How does a helical protein take hold of a surface where oily side chains, charged groups and exposed backbone lie side by side? Covering the oily parts pays, but polar groups that lose their water need new partners. That was the problem posed by our target, a MIP18 family-like domain-containing protein from Planctomycetota.

Here is the target sequence: MSDETTPQADPTTTPEATQGPDQEDILTALKAVKDPEIGVNIVDLGLIYAVQTREGEVDVEMTLTTPACPAGPQILGEATQVIESLQGVSKANVKLVMSPPWSPDRMSEDARDELGMF

We began with this 91-residue minibinder: SSFIIERIREFLRYIREQLRNYEDYDSEVAERFFERLLRVLRLSGSEEELRKFAAGRPEALKDPQAFTHFMLRANRFFRKLLRRRLRRASR

Predicted structure:
């Protein structure tokens, strides 16, 4: 039978991967998660303090705009779900941290625009 | 009406000024903010929304972070209310 394995098409099609998403991919995915009280995504609000990846596991440390935020469990659950939906992720561990306290100066320029703060 | 729309715009500018100066928090600043909020709500908001914001007062005045969160909630609400009223006024 004819071999259908032809010469390599393109050097730029190097297989990318056996690796899962990097930190930037995780942050991009987290932009789908909004704080329902404020209506801005959690990355642009500056709620994500740390992202670490290891062999398909993702560890996230994040905070809330206030410790008593009633939407906290919902936000953490949505963050976990979004990360675990990424190809190459087997588990996401999203931890709520209270230090340092969140402040408005952590918000991105896009968040400030969305809130009408200019 | 244009009167109510302008009162909402004035209050939105006030919220943003307070958010820019969040480090200047004290209990008197927070009390004045709350008084102005309720005044604008009586002119422009529903009775249900007035009760919701009033019920949130103890938590909102607890500390600076809780107050900042409260201001962000108010900002979202009044931006939505302004958009709704501008749509009606364009008829």
């Amino acid at each position: 039978m004819s071999d259908e394995t032809t010469p390599q098409a393109d050097p730029t099609t190097t297989p990318e991967a056996t690796q899962g998403p990097d930190q930037e991919d995780i942050l991009t995915a987290l932009k789908a998660v909004k704080d329902p009280e404020i209506g801005v995504n959690i990355v642009d609000l500056g709620l994500i303090y740390a992202v670490q990846t290891r062999e398909g596991e993702v560890d996230v440390e994040m905070t809330l705009t206030t410790p008593a935020c009633p939407a906290g469990p919902q936000i953490l659950g949505e963050a976990t779900q979004v990360i675990e939906s990424l190809q190459g992720v087997s588990k996401a561990n999203v931890k709520l941290v209270m230090s340092p306290p969140w402040s408005p100066d952590r918000m991105s320029e896009d968040a400030r625009d969305e809130l009408g703060m200019f | 009406s244009s009167f109510i729309i302008e009162r909402i715009r004035e209050f939105l500018r006030y919220i943003r000024e307070q958010l820019r100066n969040y480090e200047d928090y004290d209990s008197e600043v927070a009390e004045r903010f709350f008084e102005r909020l309720l005044r604008v709500l009586r002119l422009s908001g529903s009775e249900e929304e007035l009760r919701k914001f009033a019920a949130g007062r103890p938590e909102a005045l607890k500390d600076p972070q809780a107050f900042t969160h409260f201001m962000l909630r108010a900002n979202r609400f009044f931006r939505k209310l302004l958009r709704r009223r501008l749509r009606r006024a364009s008829r």

All the structures and binding effects were predicted, not measured, and could be mistaken. Each candidate was made by mutating the best binder so far, which I'll call the incumbent.

Leucine in place of Gln65, asparagine in place of His69 and tryptophan in place of Asn75, all on helix 4, were predicted to strongly disfavor complex formation. Gln65 and His69 had hydrogen-bonded to target Thr65, and Asn75 to the backbone of target Leu115. No reliable structure emerged, so blaming those bonds is only an inference.

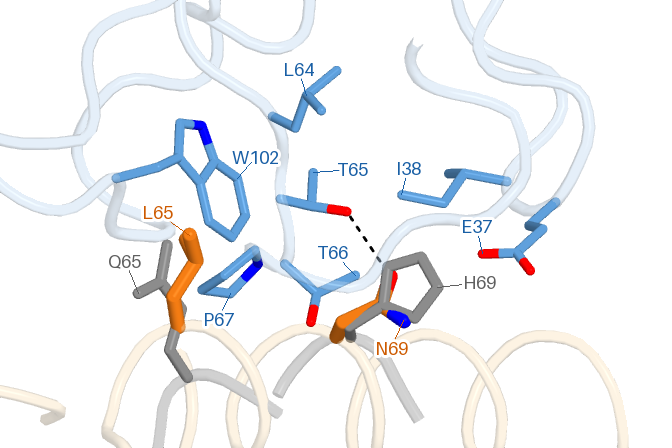
Leucine in place of Gln65 and asparagine in place of His69 near target Glu37 and Thr65, with old side chains gray, new ones orange and target residues blue. Each close-up shows one of several predicted models, with close polar atoms joined by dashes; a bond that most other predictions lack is treated as absent in the text.

With glutamate in place of Arg76 and asparagine in place of Arg79, further along helix 4, the complex was expected to be less stable. The arginines had hydrogen-bonded to target backbone, Arg76 at Pro36 and Arg79 at Glu114 and Leu115. Glutamate, unable to donate such bonds, lay against the target's acidic Glu37, while the shorter asparagine found no lasting partner.

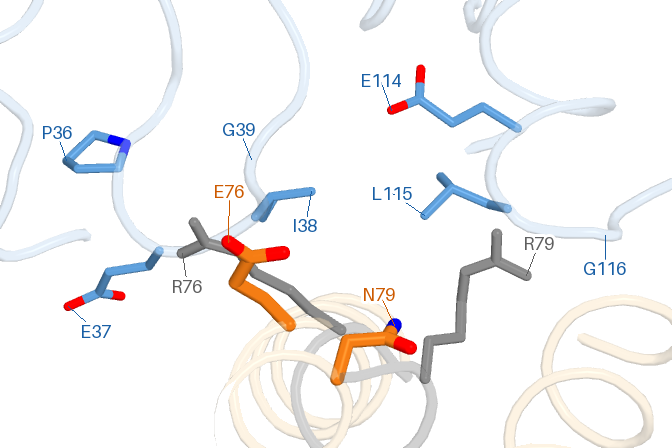
Glutamate in place of Arg76 and asparagine in place of Arg79, with target Pro36, Glu37 and Leu115.

Compared with the incumbent, the candidate carrying valine in place of Gln65, leucine in place of His69 and tyrosine in place of Arg73 lost predicted affinity. The binder shifted, and although the new side chains all touched the target, the hydrogen bonds to its Thr65 and the salt bridge to its Glu37 were gone. Packing apparently did not compensate.

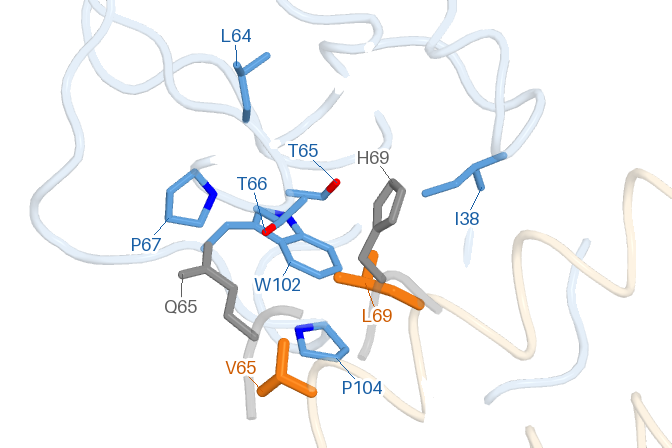
Leucine in place of His69 and valine in place of Gln65, with target Thr65, Trp102 and Pro104.

Tyrosine in place of Arg16, on helix 1, and methionine in place of Gln65 likely disfavored complex formation. Tyrosine still rested on target Gly116, and methionine reached target Pro67 and Pro101, but neither kept its predecessor's hydrogen bond to the target backbone.

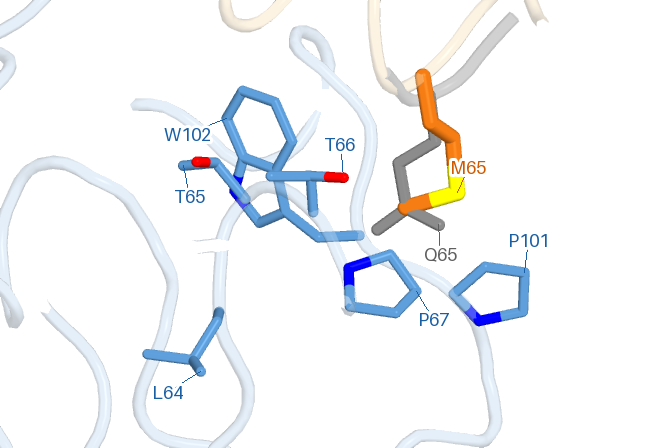
Methionine in place of Gln65, with target Thr65, Pro67 and Pro101.

Once the binder acquired phenylalanine in place of Arg16, lysine in place of Leu19 and serine in place of Asn75, the modelled complex was far less stable. Arg16 and Leu19 had covered target Met117 from helix 1. A lysine charge may suit that oily spot poorly, but this candidate could not be placed with confidence, and any of its mutations could have contributed.

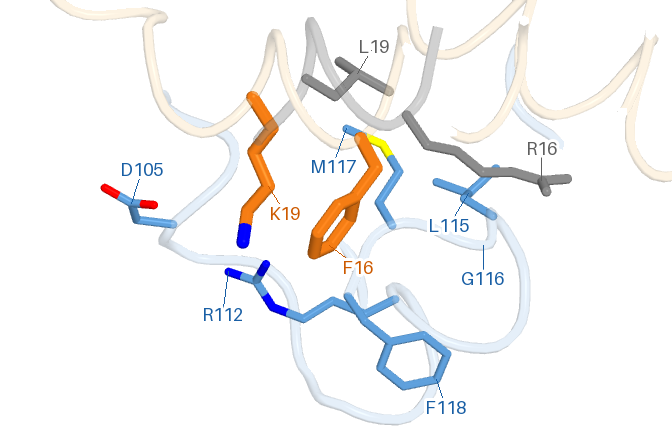
Phenylalanine in place of Arg16 and lysine in place of Leu19, with target Gly116 and Met117.

Against the incumbent, the binder with histidine in place of Arg20, on helix 1, and asparagine in place of Gln65 showed a loss of computed affinity. Neither residue at position 20 held a steady contact. Asparagine, a carbon shorter than glutamine, bonded to the target backbone at Trp102 instead of Thr65, and binder Leu72 came away from Trp102. Reach may matter here as well as polarity.

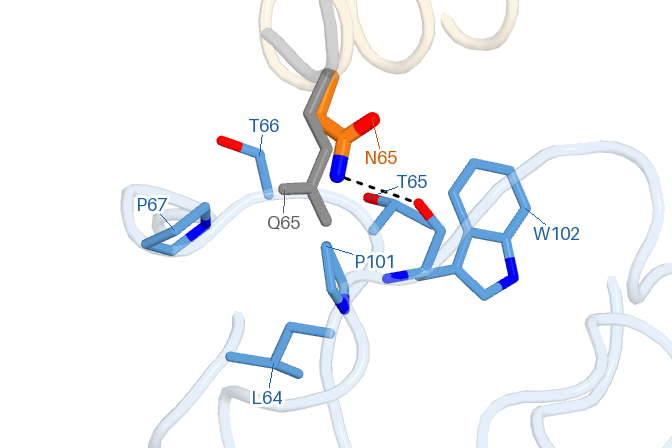
Asparagine in place of Gln65, with target Thr65, Thr66 and Trp102.

Aspartate in place of Arg20 and phenylalanine in place of Arg79 likely favored complex formation. Aspartate formed a salt bridge with target Arg112, which an arginine would tend to repel. Phenylalanine gave up backbone hydrogen bonds but laid its ring across target Glu114, Leu115 and Gly116, while binder Arg16 let go of Gly116. Either mutation could explain the gain, and both were carried forward.

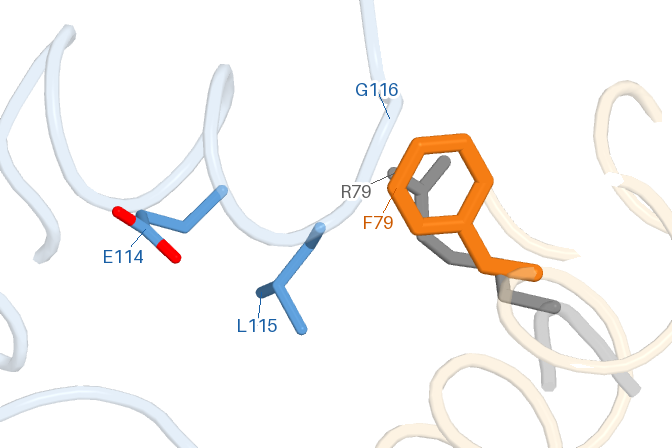
Phenylalanine in place of Arg79, with target Glu114, Leu115 and Gly116.

Given glutamine in place of Tyr22, in a loop, and histidine in place of Arg73, the complex was predicted to be less stable. Tyrosine had spanned target Ser103, Pro104 and Asp105, hydrogen-bonding to the aspartate, whereas glutamine touched only Pro104. Histidine kept arginine's contact with target Glu37, so the missing tyrosine seems the likelier cause.

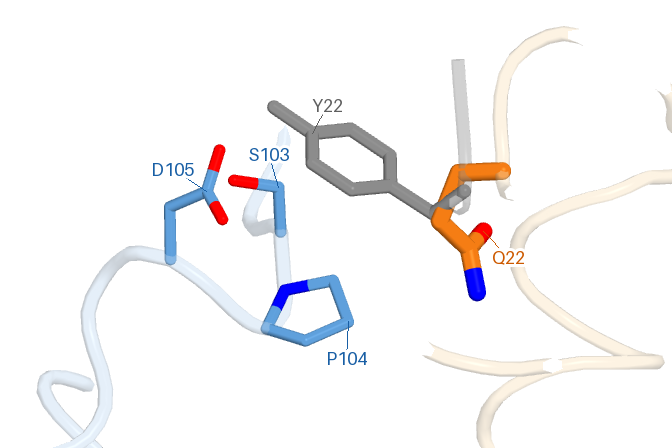
Glutamine in place of Tyr22, with target Ser103, Pro104 and Asp105.

Relative to the incumbent, the candidate with isoleucine in place of Arg16, phenylalanine in place of Glu59 and leucine in place of Phe79 gained predicted affinity. Arg16 had only grazed target Met117, and Glu59, on helix 3, had only grazed target Ala68. Their nonpolar replacements settled against those residues, plausibly burying more oily surface, while leucine retained just target Leu115. All three mutations entered the new incumbent.

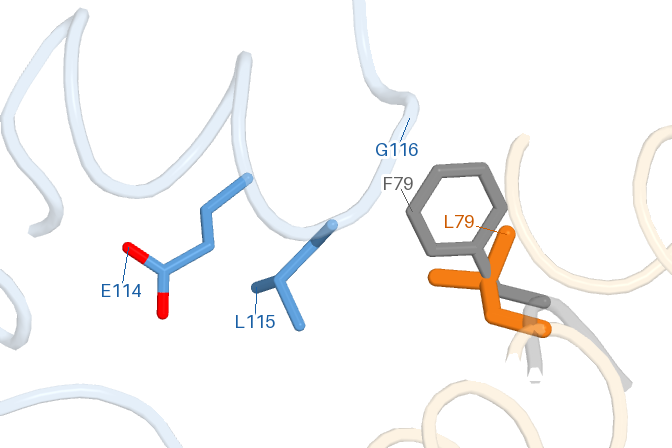
Leucine in place of Phe79, with target Glu114, Leu115 and Gly116.

Alanine in place of the loop residue Asp63, leucine in place of Gln65 and phenylalanine in place of Arg76 likely disfavored complex formation, and heavily. Asp63 had hardly met the target, but Gln65 had bonded to its backbone at Thr65 and Trp102, and Arg76 at Pro36. Hydrocarbon side chains cannot do that, which may be why no convincing arrangement emerged.

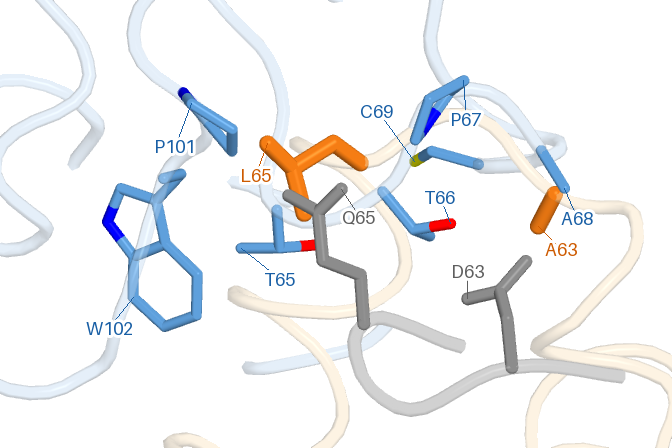
Leucine in place of Gln65 and alanine in place of Asp63, laid onto the earlier pose beside target Thr65, Thr66 and Trp102.

With glutamate in place of Tyr22 and tyrosine in place of Arg76, the complex was expected to be much less stable. There was no trustworthy structure to inspect. Judging from the incumbent, glutamate would bring a negative charge near target Asp105, and tyrosine might not reproduce arginine's bond to target Pro36.

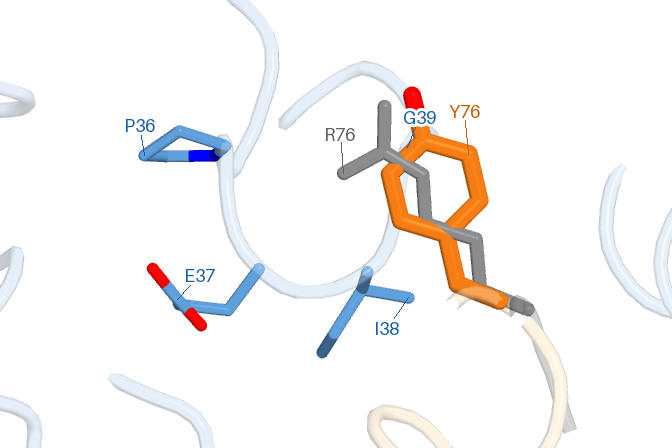
Tyrosine in place of Arg76, with target Pro36, Ile38 and Gly39.

Compared with the incumbent, the binder carrying asparagine in place of Asp63 and isoleucine in place of Leu72, on helix 4, showed a large loss of predicted affinity. Position 63 stayed marginal. Isoleucine kept leucine's contacts with target Ile38 and Trp102 and added Leu115. However, binder Gln65 lost its bond to target Thr65, and binder Arg76 switched from target Pro36 to the backbone of Ile38 and Gly39. Perhaps branching nearer the helix disturbed the fit, though the contacts hardly explain so large a drop.

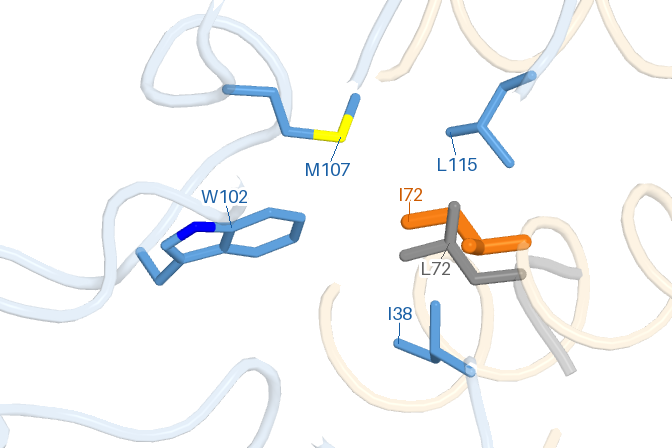
Isoleucine in place of Leu72, with target Ile38, Trp102 and Leu115.

Glutamate in place of Phe59 and methionine in place of Leu79 were computed to strongly disfavor complex formation. Packing against target Ala68 and Leu115, respectively, dwindled to glancing touches. Loosening both nonpolar patches at once was the probable cost.

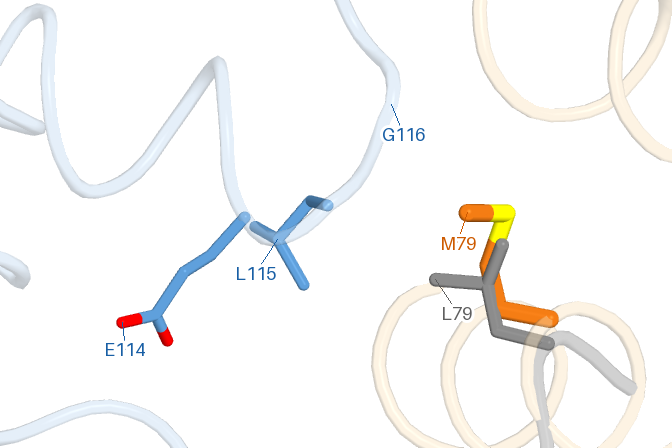
Methionine in place of Leu79, with target Leu115 and Gly116.

When the binder acquired asparagine in place of Ile16 and valine in place of Ala66, on helix 4, the modelled complex became far less stable. Asparagine stayed on target Met117 and added a bond to the backbone of Gly116, while valine, like alanine, merely brushed target Thr66. Elsewhere, binder Phe59 left target Ala68 and binder Thr68 left target Trp102, losses that may have outweighed the new bond.

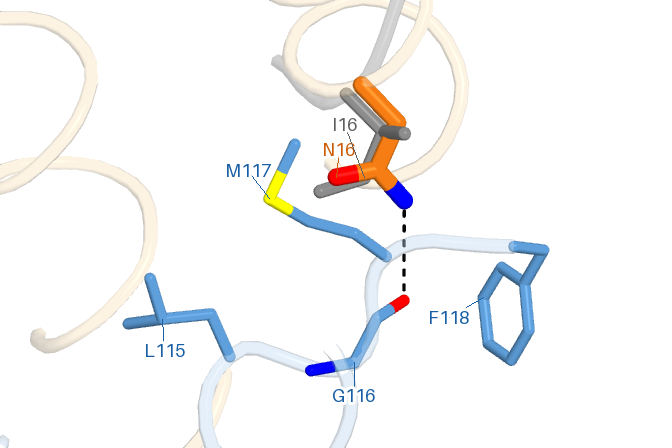
Asparagine in place of Ile16, with target Gly116 and Met117.

Against the incumbent, the candidate with glutamate in place of Phe59, leucine in place of Met71 and lysine in place of Arg73 lost computed affinity. Lysine made a salt bridge with target Glu37, and position 71, on helix 4, had no lasting contact before or after. Glutamate again scarcely reached target Ala68, which suggests the ring mattered without isolating its effect.

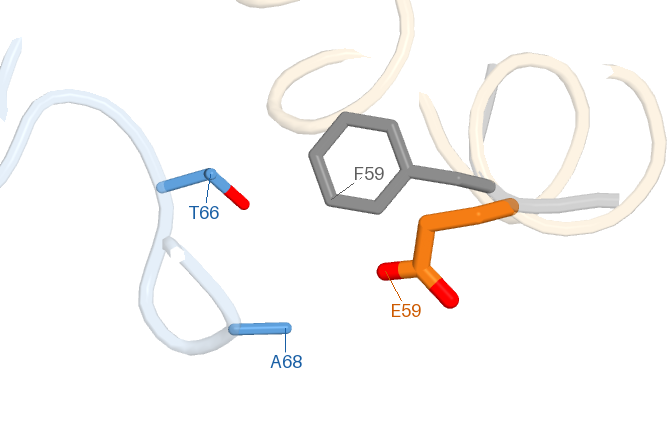
Glutamate in place of Phe59, with target Thr66 and Ala68.

Valine in place of Ala66 and tyrosine in place of His69 likely disfavored complex formation by a wide margin. Histidine had hydrogen-bonded to target Glu37 and Thr65. The larger tyrosine touched target Glu37, Thr66 and Pro70 but made neither bond. Binder Phe59 also left target Ala68, as in the earlier Val66 candidate, so valine may have interfered from the edge of the interface.

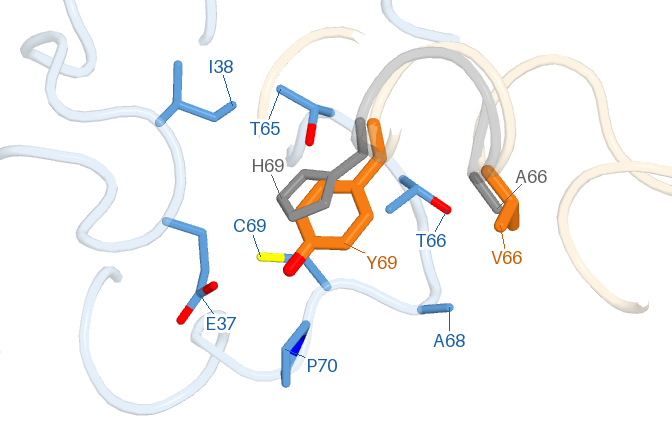
Tyrosine in place of His69 and valine in place of Ala66, with target Glu37, Thr65, Thr66 and Pro70.

Given valine in place of Leu19 and phenylalanine in place of Leu79, the complex was predicted to be more stable. Valine kept target Met117 and added Pro104, while phenylalanine covered target Gly116 as well as Leu115. Binder Leu72 now reached target Met107 and Met117, and binder Asn75 also met Met117. The smaller valine may have let the surfaces settle closer, but the credit cannot be divided. Both mutations were kept.

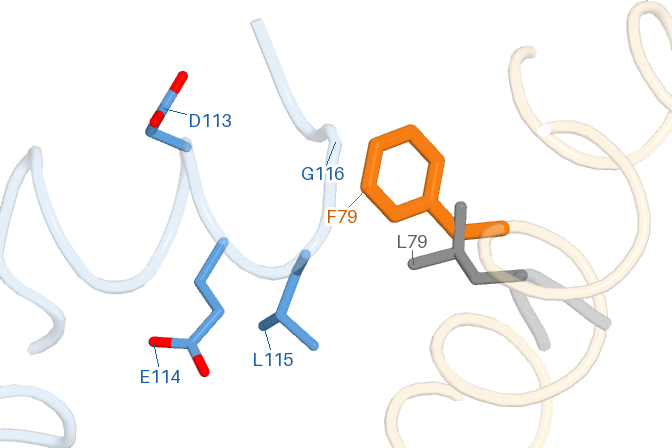
Phenylalanine in place of Leu79, with target Leu115 and Gly116.

Relative to that incumbent, the binder with alanine in place of Glu28, valine in place of Ala66 and methionine in place of Phe70 showed a steep loss of predicted affinity. Its placement was uncertain, and the old contacts explain little. Glu28, on helix 2, and Phe70, on helix 4, had no steady target partners, and Ala66 had only skimmed target Thr66. The binder's own fold may have suffered.

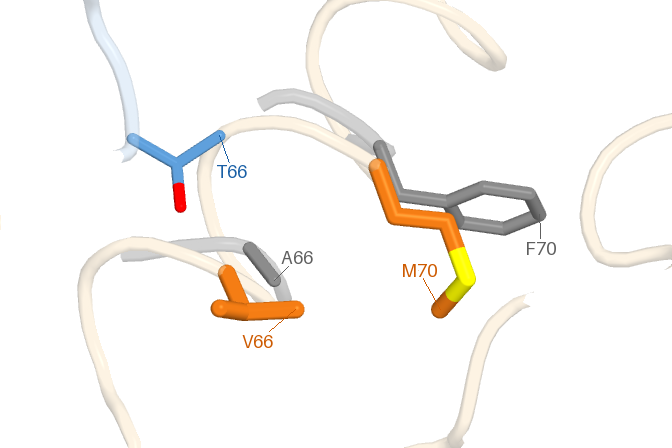
Valine in place of Ala66 and methionine in place of Phe70, with target Thr66.

Glutamate in place of Arg57, on helix 3, and isoleucine in place of Thr68, on helix 4, were predicted to sharply disfavor complex formation. Arg57 had made no persistent contact, whereas Thr68 had nestled against target Trp102 and Pro104. Isoleucine may have been too bulky there, although no dependable structure was available to show it.

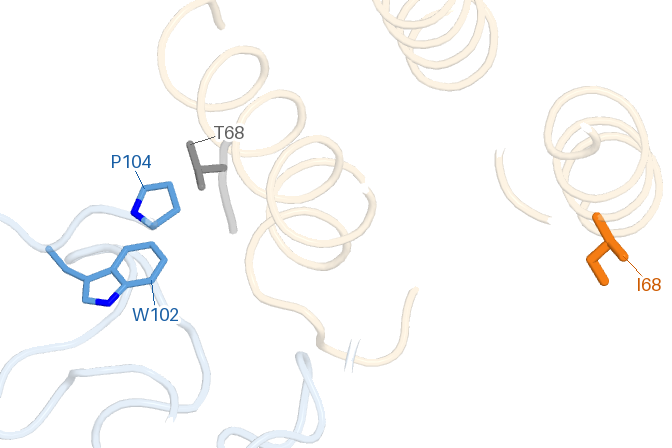
Isoleucine in place of Thr68, laid onto the earlier pose beside target Trp102 and Pro104.

The best design overall, predicted to be far better than the start, carried isoleucine in place of Arg16, valine in place of Leu19, aspartate in place of Arg20, and phenylalanine in place of both Glu59 and Arg79.

Here is its sequence: SSFIIERIREFLRYIIEQVDNYEDYDSEVAERFFERLLRVLRLSGSEEELRKFAAGRPFALKDPQAFTHFMLRANRFFFKLLRRRLRRASR

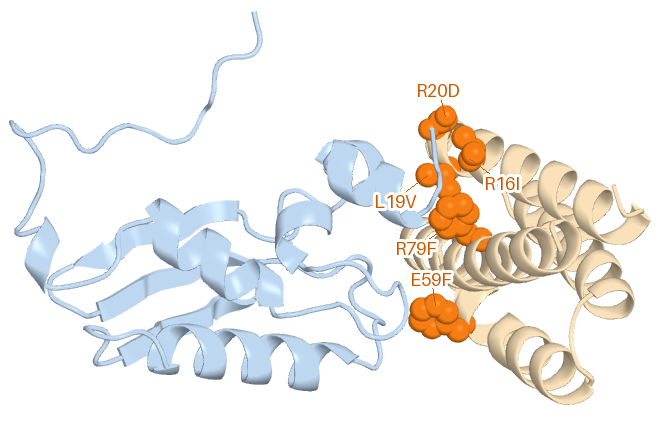
The whole final complex, with the target pale blue, the binder pale orange and side chains that differ from the start as orange spheres.

So what does this target want? The predictions favored a binder whose helix 4 combined close packing with well-placed hydrogen bonds. Leu72 sat among target Ile38, Trp102, Met107 and Met117, with the small Thr68 against target Trp102 and Pro104. Around them, binder Gln65, Asn75 and Arg76 bonded to exposed target backbone, and His69 to target Glu37 and Thr65.

Further out, they favored nonpolar side chains at binder positions 16 and 19 over target Met117, and phenylalanines at 59 and 79 against target Ala68 and Leu115, with leucine also serviceable at 79. An acid at 20 complemented target Arg112, and tyrosine at 22 supplied both packing and a bond to target Asp105.

Because the mutations came in groups, each preference remains an inference. Still, the predictions argued against trading the polar side chains at binder positions 65, 69 and 76 for oily ones, putting acids at 22, 59 or 76, or adding bulk at 66 or 68. At position 72, even exchanging leucine for its isomer called for caution.